Engineer: What kind of surface does this binder cover? The target is nucleoid-associated protein D6760_09135, from Bacteria. The binder is a small helical protein of 79 residues.

Target sequence: MPEPGLLDMVKQARDLQKKMNKVQKRIAKTEITANAGGGMVTAVVNGNLEVKRVSIEPDLVRGGDVRMIEDLVRSALNAAIKKAQDLMAEEMKQVTGGMKIPGLF

Starting design: SEAELRAQVASLDAAVRSGDRSPAKFKEIEAKVTAILDEVEELARSGGAPEETLRPALIRAVQLLERAILTPPKLFPNQ

Predicted structure:
Amino acid sequence: MPEPGLLDMVKQARDLQKKMNKVQKRIAKTEITANAGGGMVTAVVNGNLEVKRVSIEPDLVRGGDVRMIEDLVRSALNAAIKKAQDLMAEEMKQVTGGMKIPGLF
Amino acid sequence: SEAELRAQVASLDAAVRSGDRSPAKFKEIEAKVTAILDEVEELARSGGAPEETLRPALIRAVQLLERAILTPPKLFPNQ
């Protein structure tokens, strides 16, 4: 297959930009849930990595171990963030896998 | 001009490196990518810059957009 001309590459880049922006906007609104401590802490983030909710089991609070609560919240949030990043990367890979700009990806 | 294109790519790079991933920043980044694509197309049609200069700028702009989408914001900034 002959190499595309520069103007054809610009058209492909514009299409890729539109697809990338569409994926980003869709995933930014998607909520991702993760747990820590066997479900004692639940974190929900979106694909924009905004924290939407943190839920803590009342029994964990009643135990009064502030460091444990802090550790489980951090763990749940980090797990939710990792899942969100993996989702964005997976969706973006499908967008870039069809790209035919030499040297790109 | 080639100098303008180089400045546009540097400006996009700085915006991406800022670490700001708010919707407003993404809109800014999108606009910067569009401006670079427009400049590459204009220079290509006018013969105002060689292809070996324009092609890397085009690729760089798309790569920077992808990086912005895939690179997380700073969620826990240094205290």

Analyst: It covers a helical face with a greasy center and a polar, partly charged edge. The target's L6, M9, V10, A13, L16 and M20 run along one helix, M88, A89 and M92 come from another, and L104 and F105 add a loop. Among them sit the polar or charged R14, Q17, N21, Q24 and K25. The binder's helix 2 lies along the polar edge, with T34 hydrogen-bonded to Q17 and D38 and E41 in salt bridges with R14. Its helix 3 lays L58, I59, V62, I69 and L70 over the greasy part. Both the complexes and the verdicts on binding are computed; nothing here is measured.

Engineer: Start with E41D. In helix 2, E41 rests against the target's V10 and forms a salt bridge with R14. What does the shorter acid do?

Analyst: Predicted affinity is essentially unchanged, so the working design stays as it is. D41 keeps both the V10 contact and the salt bridge. The likely reason is that the negative charge facing R14 is preserved.

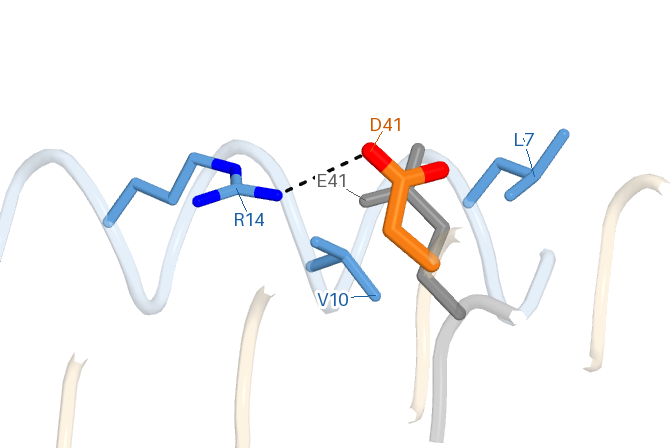
E41D in close-up, with the old side chain in gray, the new one in orange and the target's L7, V10 and R14 in blue. Only one of the repeated predictions is pictured each time, with dashes for its possible hydrogen bonds; the text counts only contacts that most of the models share.

Engineer: Next is Q63I. Q63 sits in helix 3 against the target's L104. Does a greasy side chain change the picture?

Analyst: Hardly: this mutant is expected to bind about as well as the working design, which is kept. I63 still touches L104 and gains no other contact. Isoleucine suits a leucine neighbor, but the swap seems to add too little to matter.

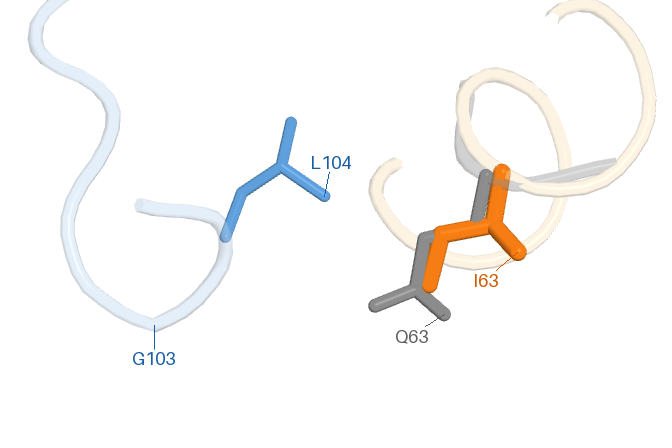
Q63I in close-up, with the target's G103 and L104.

Engineer: Now E66R, also in helix 3. E66 lies against the target's M20. What follows from reversing its charge?

Analyst: No clear change in predicted affinity, and the mutation is not carried forward. R66 stays on M20 and also reaches F105. With no charged partner at this spot before or after, the sign of the charge probably counts for little.

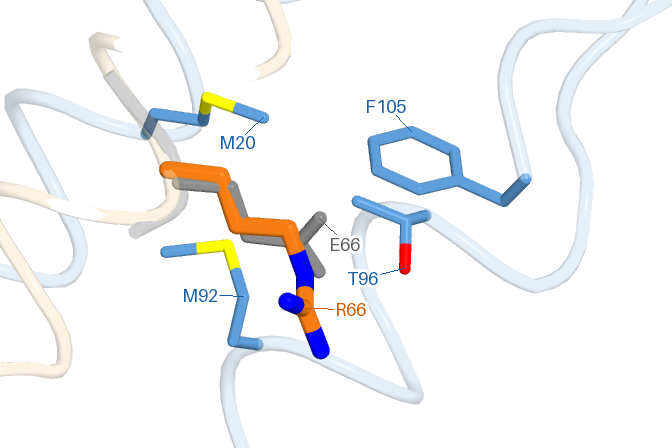
E66R in close-up, with the target's M20, M92, T96 and F105.

Engineer: The next mutant combines V33F, Q63I and L65V. V33 touches the target's Q17, Q63 touches L104, and L65 touches Q17 and M20. How does the trio fare?

Analyst: It is expected to be a weaker binder, and the working design stands. F33 still meets Q17, but I63 loses its steady contact and V65 keeps only M20. Elsewhere, E30 loses its hydrogen bond to N21, A44 its contact with L6 and V62 its contact with L16, while L37 and R55 each gain a hydrogen bond. The smaller V65 may cover less of the target, though the trio doesn't show which mutation is to blame.

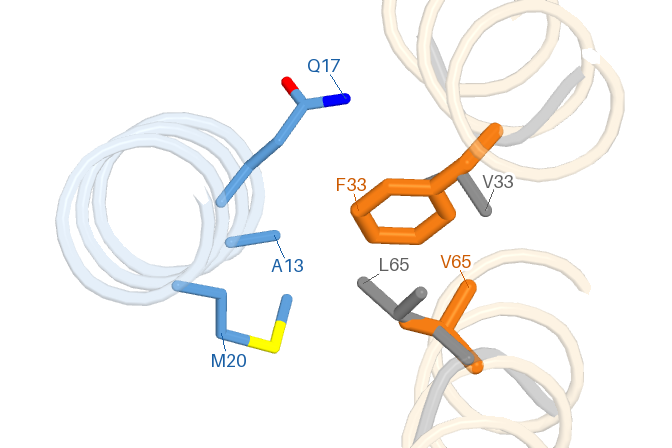
L65V and V33F in close-up, the old binder laid onto the new pose, with the target's A13, Q17 and M20.

Engineer: What about F26L, E30Y and V33H together, all in helix 2? F26 touches the target's Q24 and V33 touches Q17. E30 touches N21 and hydrogen-bonds to it, while its backbone hydrogen-bonds to Q17.

Analyst: This mutant is predicted to bind about as tightly as the working design, which remains in place. L26 keeps Q24, and H33 adds a hydrogen bond to Q17. Y30 spreads over Q17, M20 and N21, and its side chain hydrogen-bonds to the backbone of M20 and N21. Against that, V62 loses L16, E66 loses M20 and I69 loses Q24. Gains near helix 2 may be offset by these losses in helix 3.

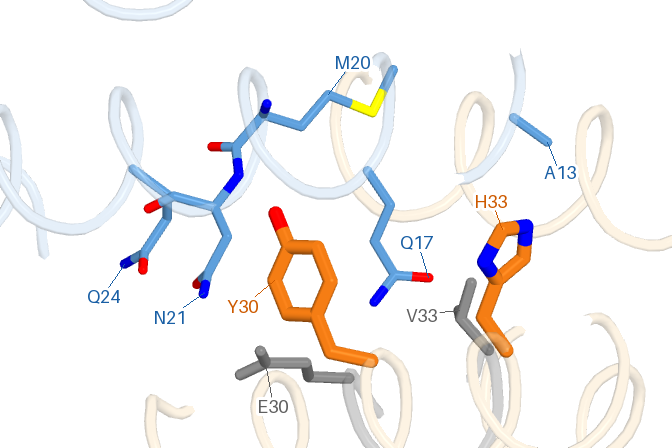
E30Y and V33H in close-up, with the target's A13, Q17, M20, N21 and Q24.

Engineer: Then take E30Y alone, with F26 and V33 left as they are. E30 has the same contacts with Q17 and N21 as before.

Analyst: On its own, E30Y is expected to make a stronger binder, and it becomes part of the working design. The backbone hydrogen bond to Q17 stays and Y30 still lies against N21, although the side chain's hydrogen bond to N21 is gone. A plausible reason is that a broad aromatic ring suits this polar edge better than a charged side chain with no basic partner in contact.

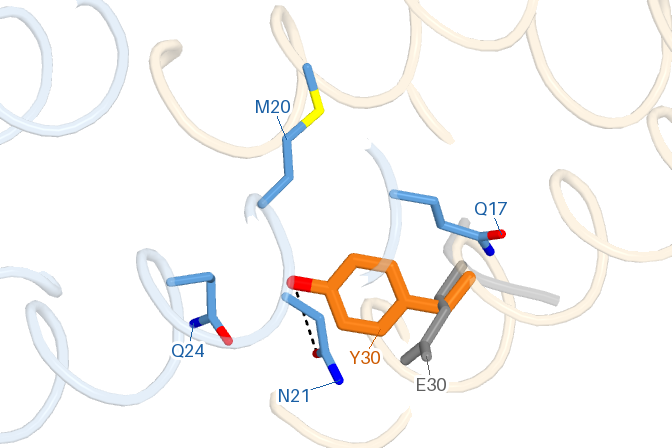
E30Y in close-up, with the target's Q17, M20, N21 and Q24.

Engineer: With Y30 in place, consider E51Q and R55E at the start of helix 3. E51 touches the target's L6 and E3, the latter a like charge close by. R55 touches M9.

Analyst: Predicted affinity stays level, so neither mutation is kept. Q51 holds L6 and lets go of E3, E55 holds M9, and V62 picks up A13. Removing one acid near E3 while adding another nearby may leave the charge balance much as it was.

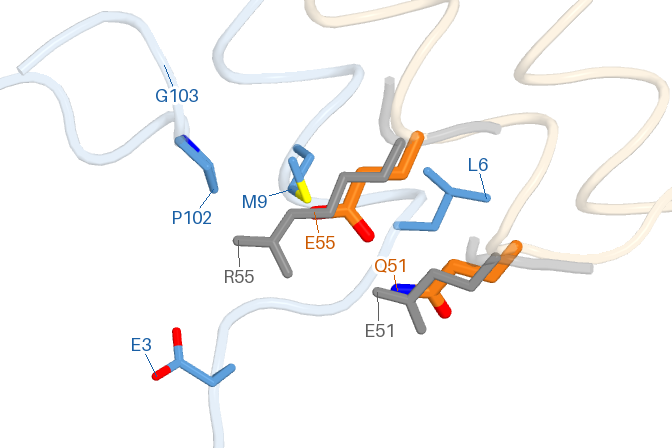
R55E and E51Q in close-up, with the target's E3, L6, M9, P102 and G103.

Engineer: Next come E52S and L65Q, both in helix 3. E52 has no steady contact with the target, while L65 lies on Q17 and M20.

Analyst: The pair is predicted to bind more tightly, and both mutations join the working design. S52 is as free of contacts as E52 was. Q65 keeps Q17 and M20, and its side chain adds a hydrogen bond to the backbone of Q17. That makes Q65 the likelier source of the gain, since a polar side chain can pair where leucine can't, but the two are not separated.

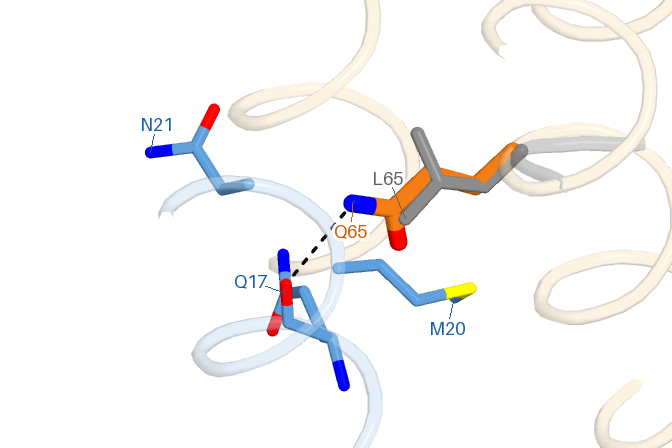
L65Q in close-up, with the target's Q17, M20 and N21.

Engineer: Now V62I, in the middle of helix 3. V62 is set among the target's A13, L16 and L104. Is there use for one more carbon?

Analyst: Not noticeably; it is expected to be an equal binder, and V62 stays. I62 keeps all three contacts and adds M20. Both side chains are greasy and similar in size, which probably explains the small effect.

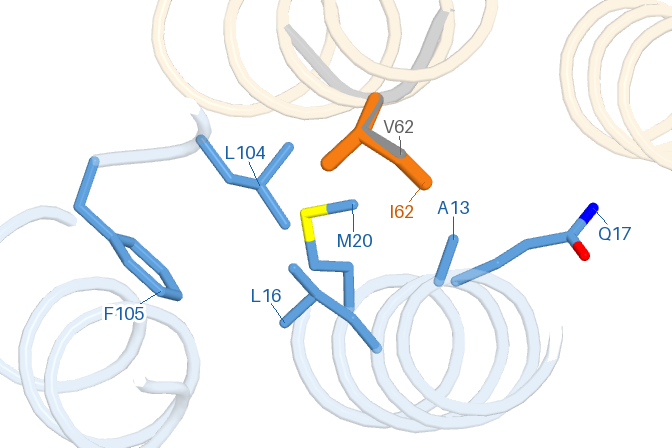
V62I in close-up, with the target's A13, L16, Q17, M20, L104 and F105.

Engineer: Another trio: Y30E, Q63I and E66I. Y30 lies on the target's Q17, K18 and N21, with its backbone hydrogen-bonded to Q17. Q63 touches L104, and E66 touches M20 and M92.

Analyst: Predicted affinity is lower, and the working design is unchanged. E30 regains a hydrogen bond to N21 but loses its contacts with Q17 and K18 side by side, keeping only the backbone bond to Q17. I63 keeps L104, and I66 adds T96. Q65 trades its bond to the backbone of Q17 for one to N21, and P73 gains L49, while L58 loses A13 and V62 loses L16. Giving up the aromatic ring may be part of the cost, but the trio can't prove it.

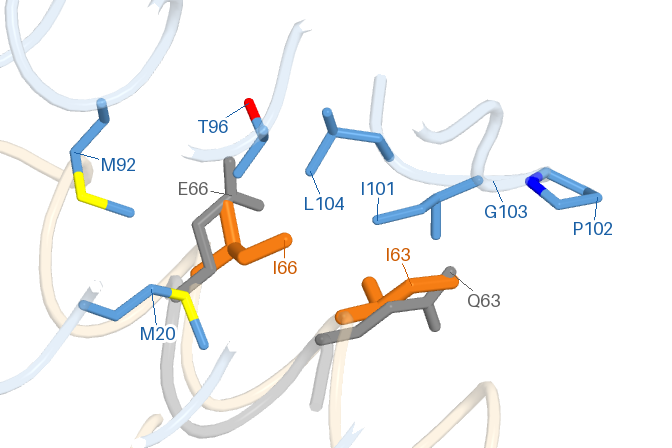
E66I and Q63I in close-up, with the target's M20, M92, T96, I101, P102, G103 and L104.

Engineer: E66R comes up again, this time beside Y30, S52 and Q65. E66 touches the target's M20 and M92.

Analyst: Once more there is no real difference in predicted affinity, and E66 remains. R66 rests on the same two methionines. The long carbon chain of arginine can lie against them much as glutamate does, which fits the flat result.

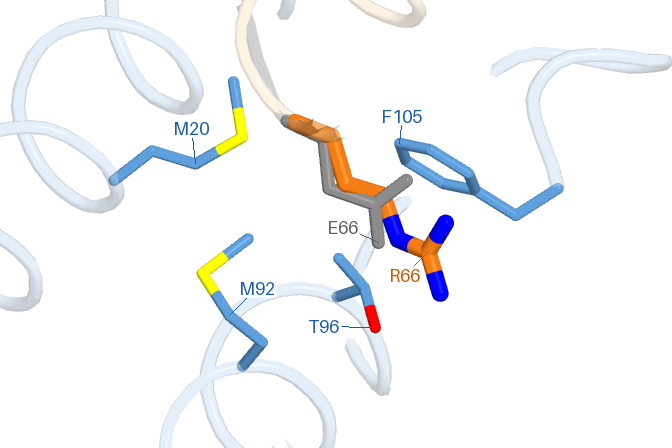
E66R in close-up, with the target's M20, M92, T96 and F105.

Engineer: What of T34D, D38R and V62R? T34 hydrogen-bonds to the target's Q17, D38 forms a salt bridge with R14, and V62 sits among A13, L16 and L104.

Analyst: This mutant is expected to be a far weaker binder, and nothing from it is kept. D34 and R38 make only slight contact, R62 holds on to L16 alone, L58 loses A13, and Q65 loses its hydrogen bond to the backbone of Q17. The trio puts a positive charge opposite R14 and another among greasy residues, and both are poor matches. Their separate shares are unknown.

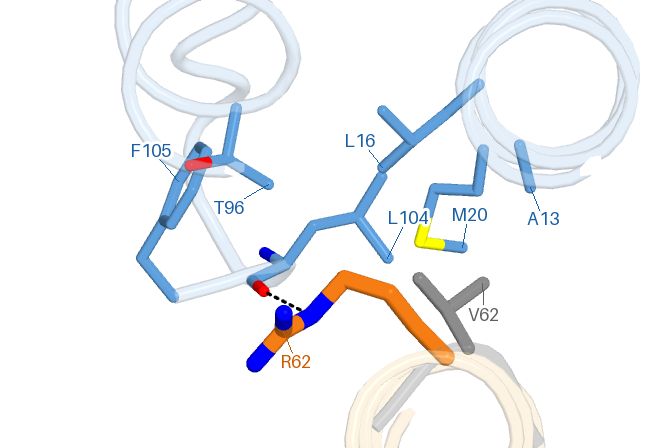
V62R in close-up, with the target's A13, L16, M20, T96, L104 and F105.

Engineer: Then L58V, in helix 3. L58 covers the target's M9, V10 and A13.

Analyst: Predicted affinity holds steady, and L58 stays. V58 keeps M9 but loses V10 and A13, while P73 gains L49 at the far end. The contacts alone don't explain why so little is lost, though the side chain does remain greasy.

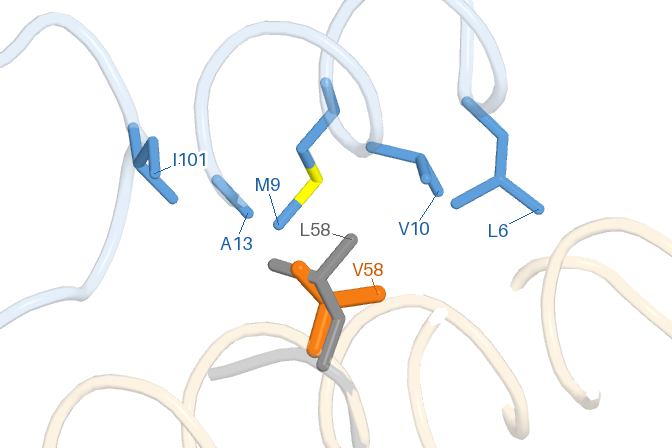
L58V in close-up, with the target's L6, M9, V10, A13 and I101.

Engineer: Now R21K, R55K and E66P. R21, in a loop, grazes the target's N48. R55 forms a salt bridge with E3 and touches M9, and E66 touches M20 and M92.

Analyst: It is predicted to bind more weakly, so the working design is retained. K21 loses its slight contact, while K55 and P66 keep theirs. The losses are elsewhere: L58 from A13, V62 from L16, and Q65's hydrogen bond to the backbone of Q17. F26 gains N21 and L75 gains I81. Proline fits poorly inside a helix, so P66 is a reasonable suspect, but not an isolated one.

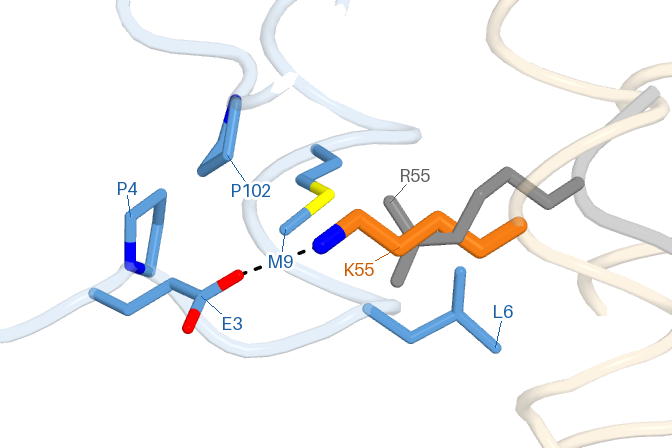
R55K in close-up, with the target's E3, P4, L6, M9 and P102.

Engineer: Next is Y30H with E41K. Y30 touches the target's Q17, K18 and N21 and has its backbone bond to Q17; E41 has a salt bridge with R14.

Analyst: The pair is expected to match the working design, not beat it, so Y30 and E41 stay. H30 keeps the backbone bond, adds a side-chain hydrogen bond to Q17, and drops K18. K41 loses the salt bridge and only grazes L7 and V10, while V40 gains V10. The new bond from H30 may help make up for the lost salt bridge.

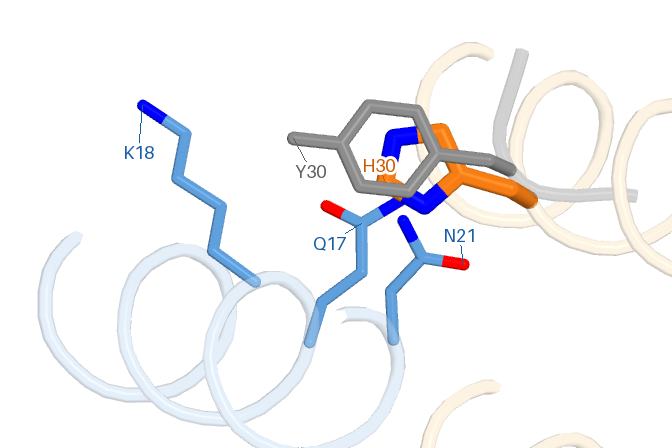
Y30H in close-up, with the target's Q17, K18 and N21.

Engineer: And Y30H with Q65V? Y30 has the contacts just described, and Q65 touches Q17 and M20 while hydrogen-bonding to the backbone of Q17.

Analyst: Here predicted affinity falls, and neither mutation is adopted. H30 hydrogen-bonds through its side chain to Q17 and N21, but V65 makes only a slight contact with M20. Valine can't replace glutamine's hydrogen bond, which is the likeliest loss, although the two mutations come together.

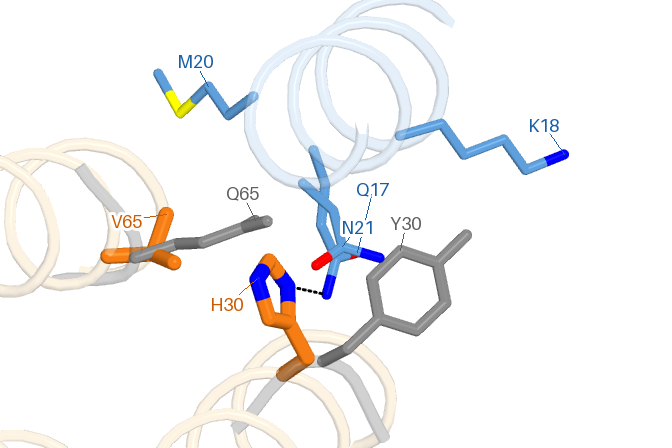
Y30H and Q65V in close-up, with the target's Q17, K18, M20 and N21.

Engineer: Consider F26H, K27D and A44G, all in helix 2. F26 touches the target's Q24, K27 has no steady contact, and A44 touches L6.

Analyst: This mutant is predicted to bind more tightly, and all three mutations enter the working design. H26 keeps Q24, D27 forms a salt bridge with K25, G44 barely reaches L6, and L70 gains A89. An acid facing K25 is the clearest new attraction, but the trio doesn't isolate it.

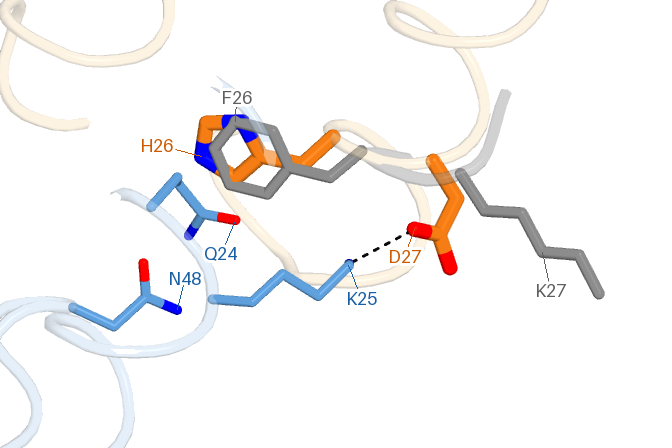
F26H and K27D in close-up, with the target's Q24, K25 and N48.

Engineer: Where does that leave the working design?

Analyst: It is the best of the series, and is expected to be a far stronger binder than the starting design. It carries F26H, K27D, E30Y, A44G, E52S and L65Q.

Final design: SEAELRAQVASLDAAVRSGDRSPAKHDEIYAKVTAILDEVEELGRSGGAPESTLRPALIRAVQLQERAILTPPKLFPNQ

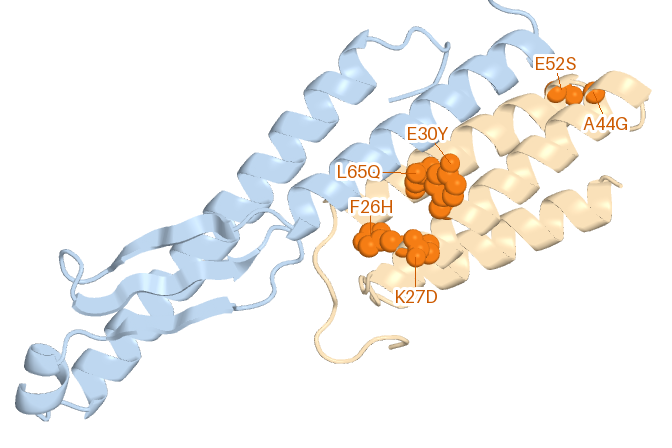
The whole final complex, with the target in pale blue, the binder in pale orange and the side chains that differ from the start as orange spheres.

Engineer: So what does this target want from a binder?

Analyst: The predictions favor a greasy core in helix 3, with L54, L58, I59, V62, I69 and L70 over the target's leucines, methionines and A13. Size there is forgiving where it is checked: V62I and L58V change little. A charge at 62 is best avoided, since V62R appears in the weakest mutant, though with two other mutations.

Along the polar edge, they favor an aromatic residue at 30. Tyrosine is the one gain shown by a single mutation; histidine holds level in one pair and falls in another. At 65 they favor glutamine, which can both touch M20 and bond to the backbone of Q17; valine there appears only in weaker mutants, always with company.

Acids suit the basic residues: D38 and E41 face R14, and D27 faces K25. Position 41 is tolerant, as aspartate works and even lysine, paired with Y30H, costs nothing visible. D38R is riskier, again on combined evidence. Positions 63 and 66 accept isoleucine and arginine respectively with little effect, but proline at 66 is a doubtful choice within a helix. All of this is what the models favor, and whether any of these designs binds remains to be tested.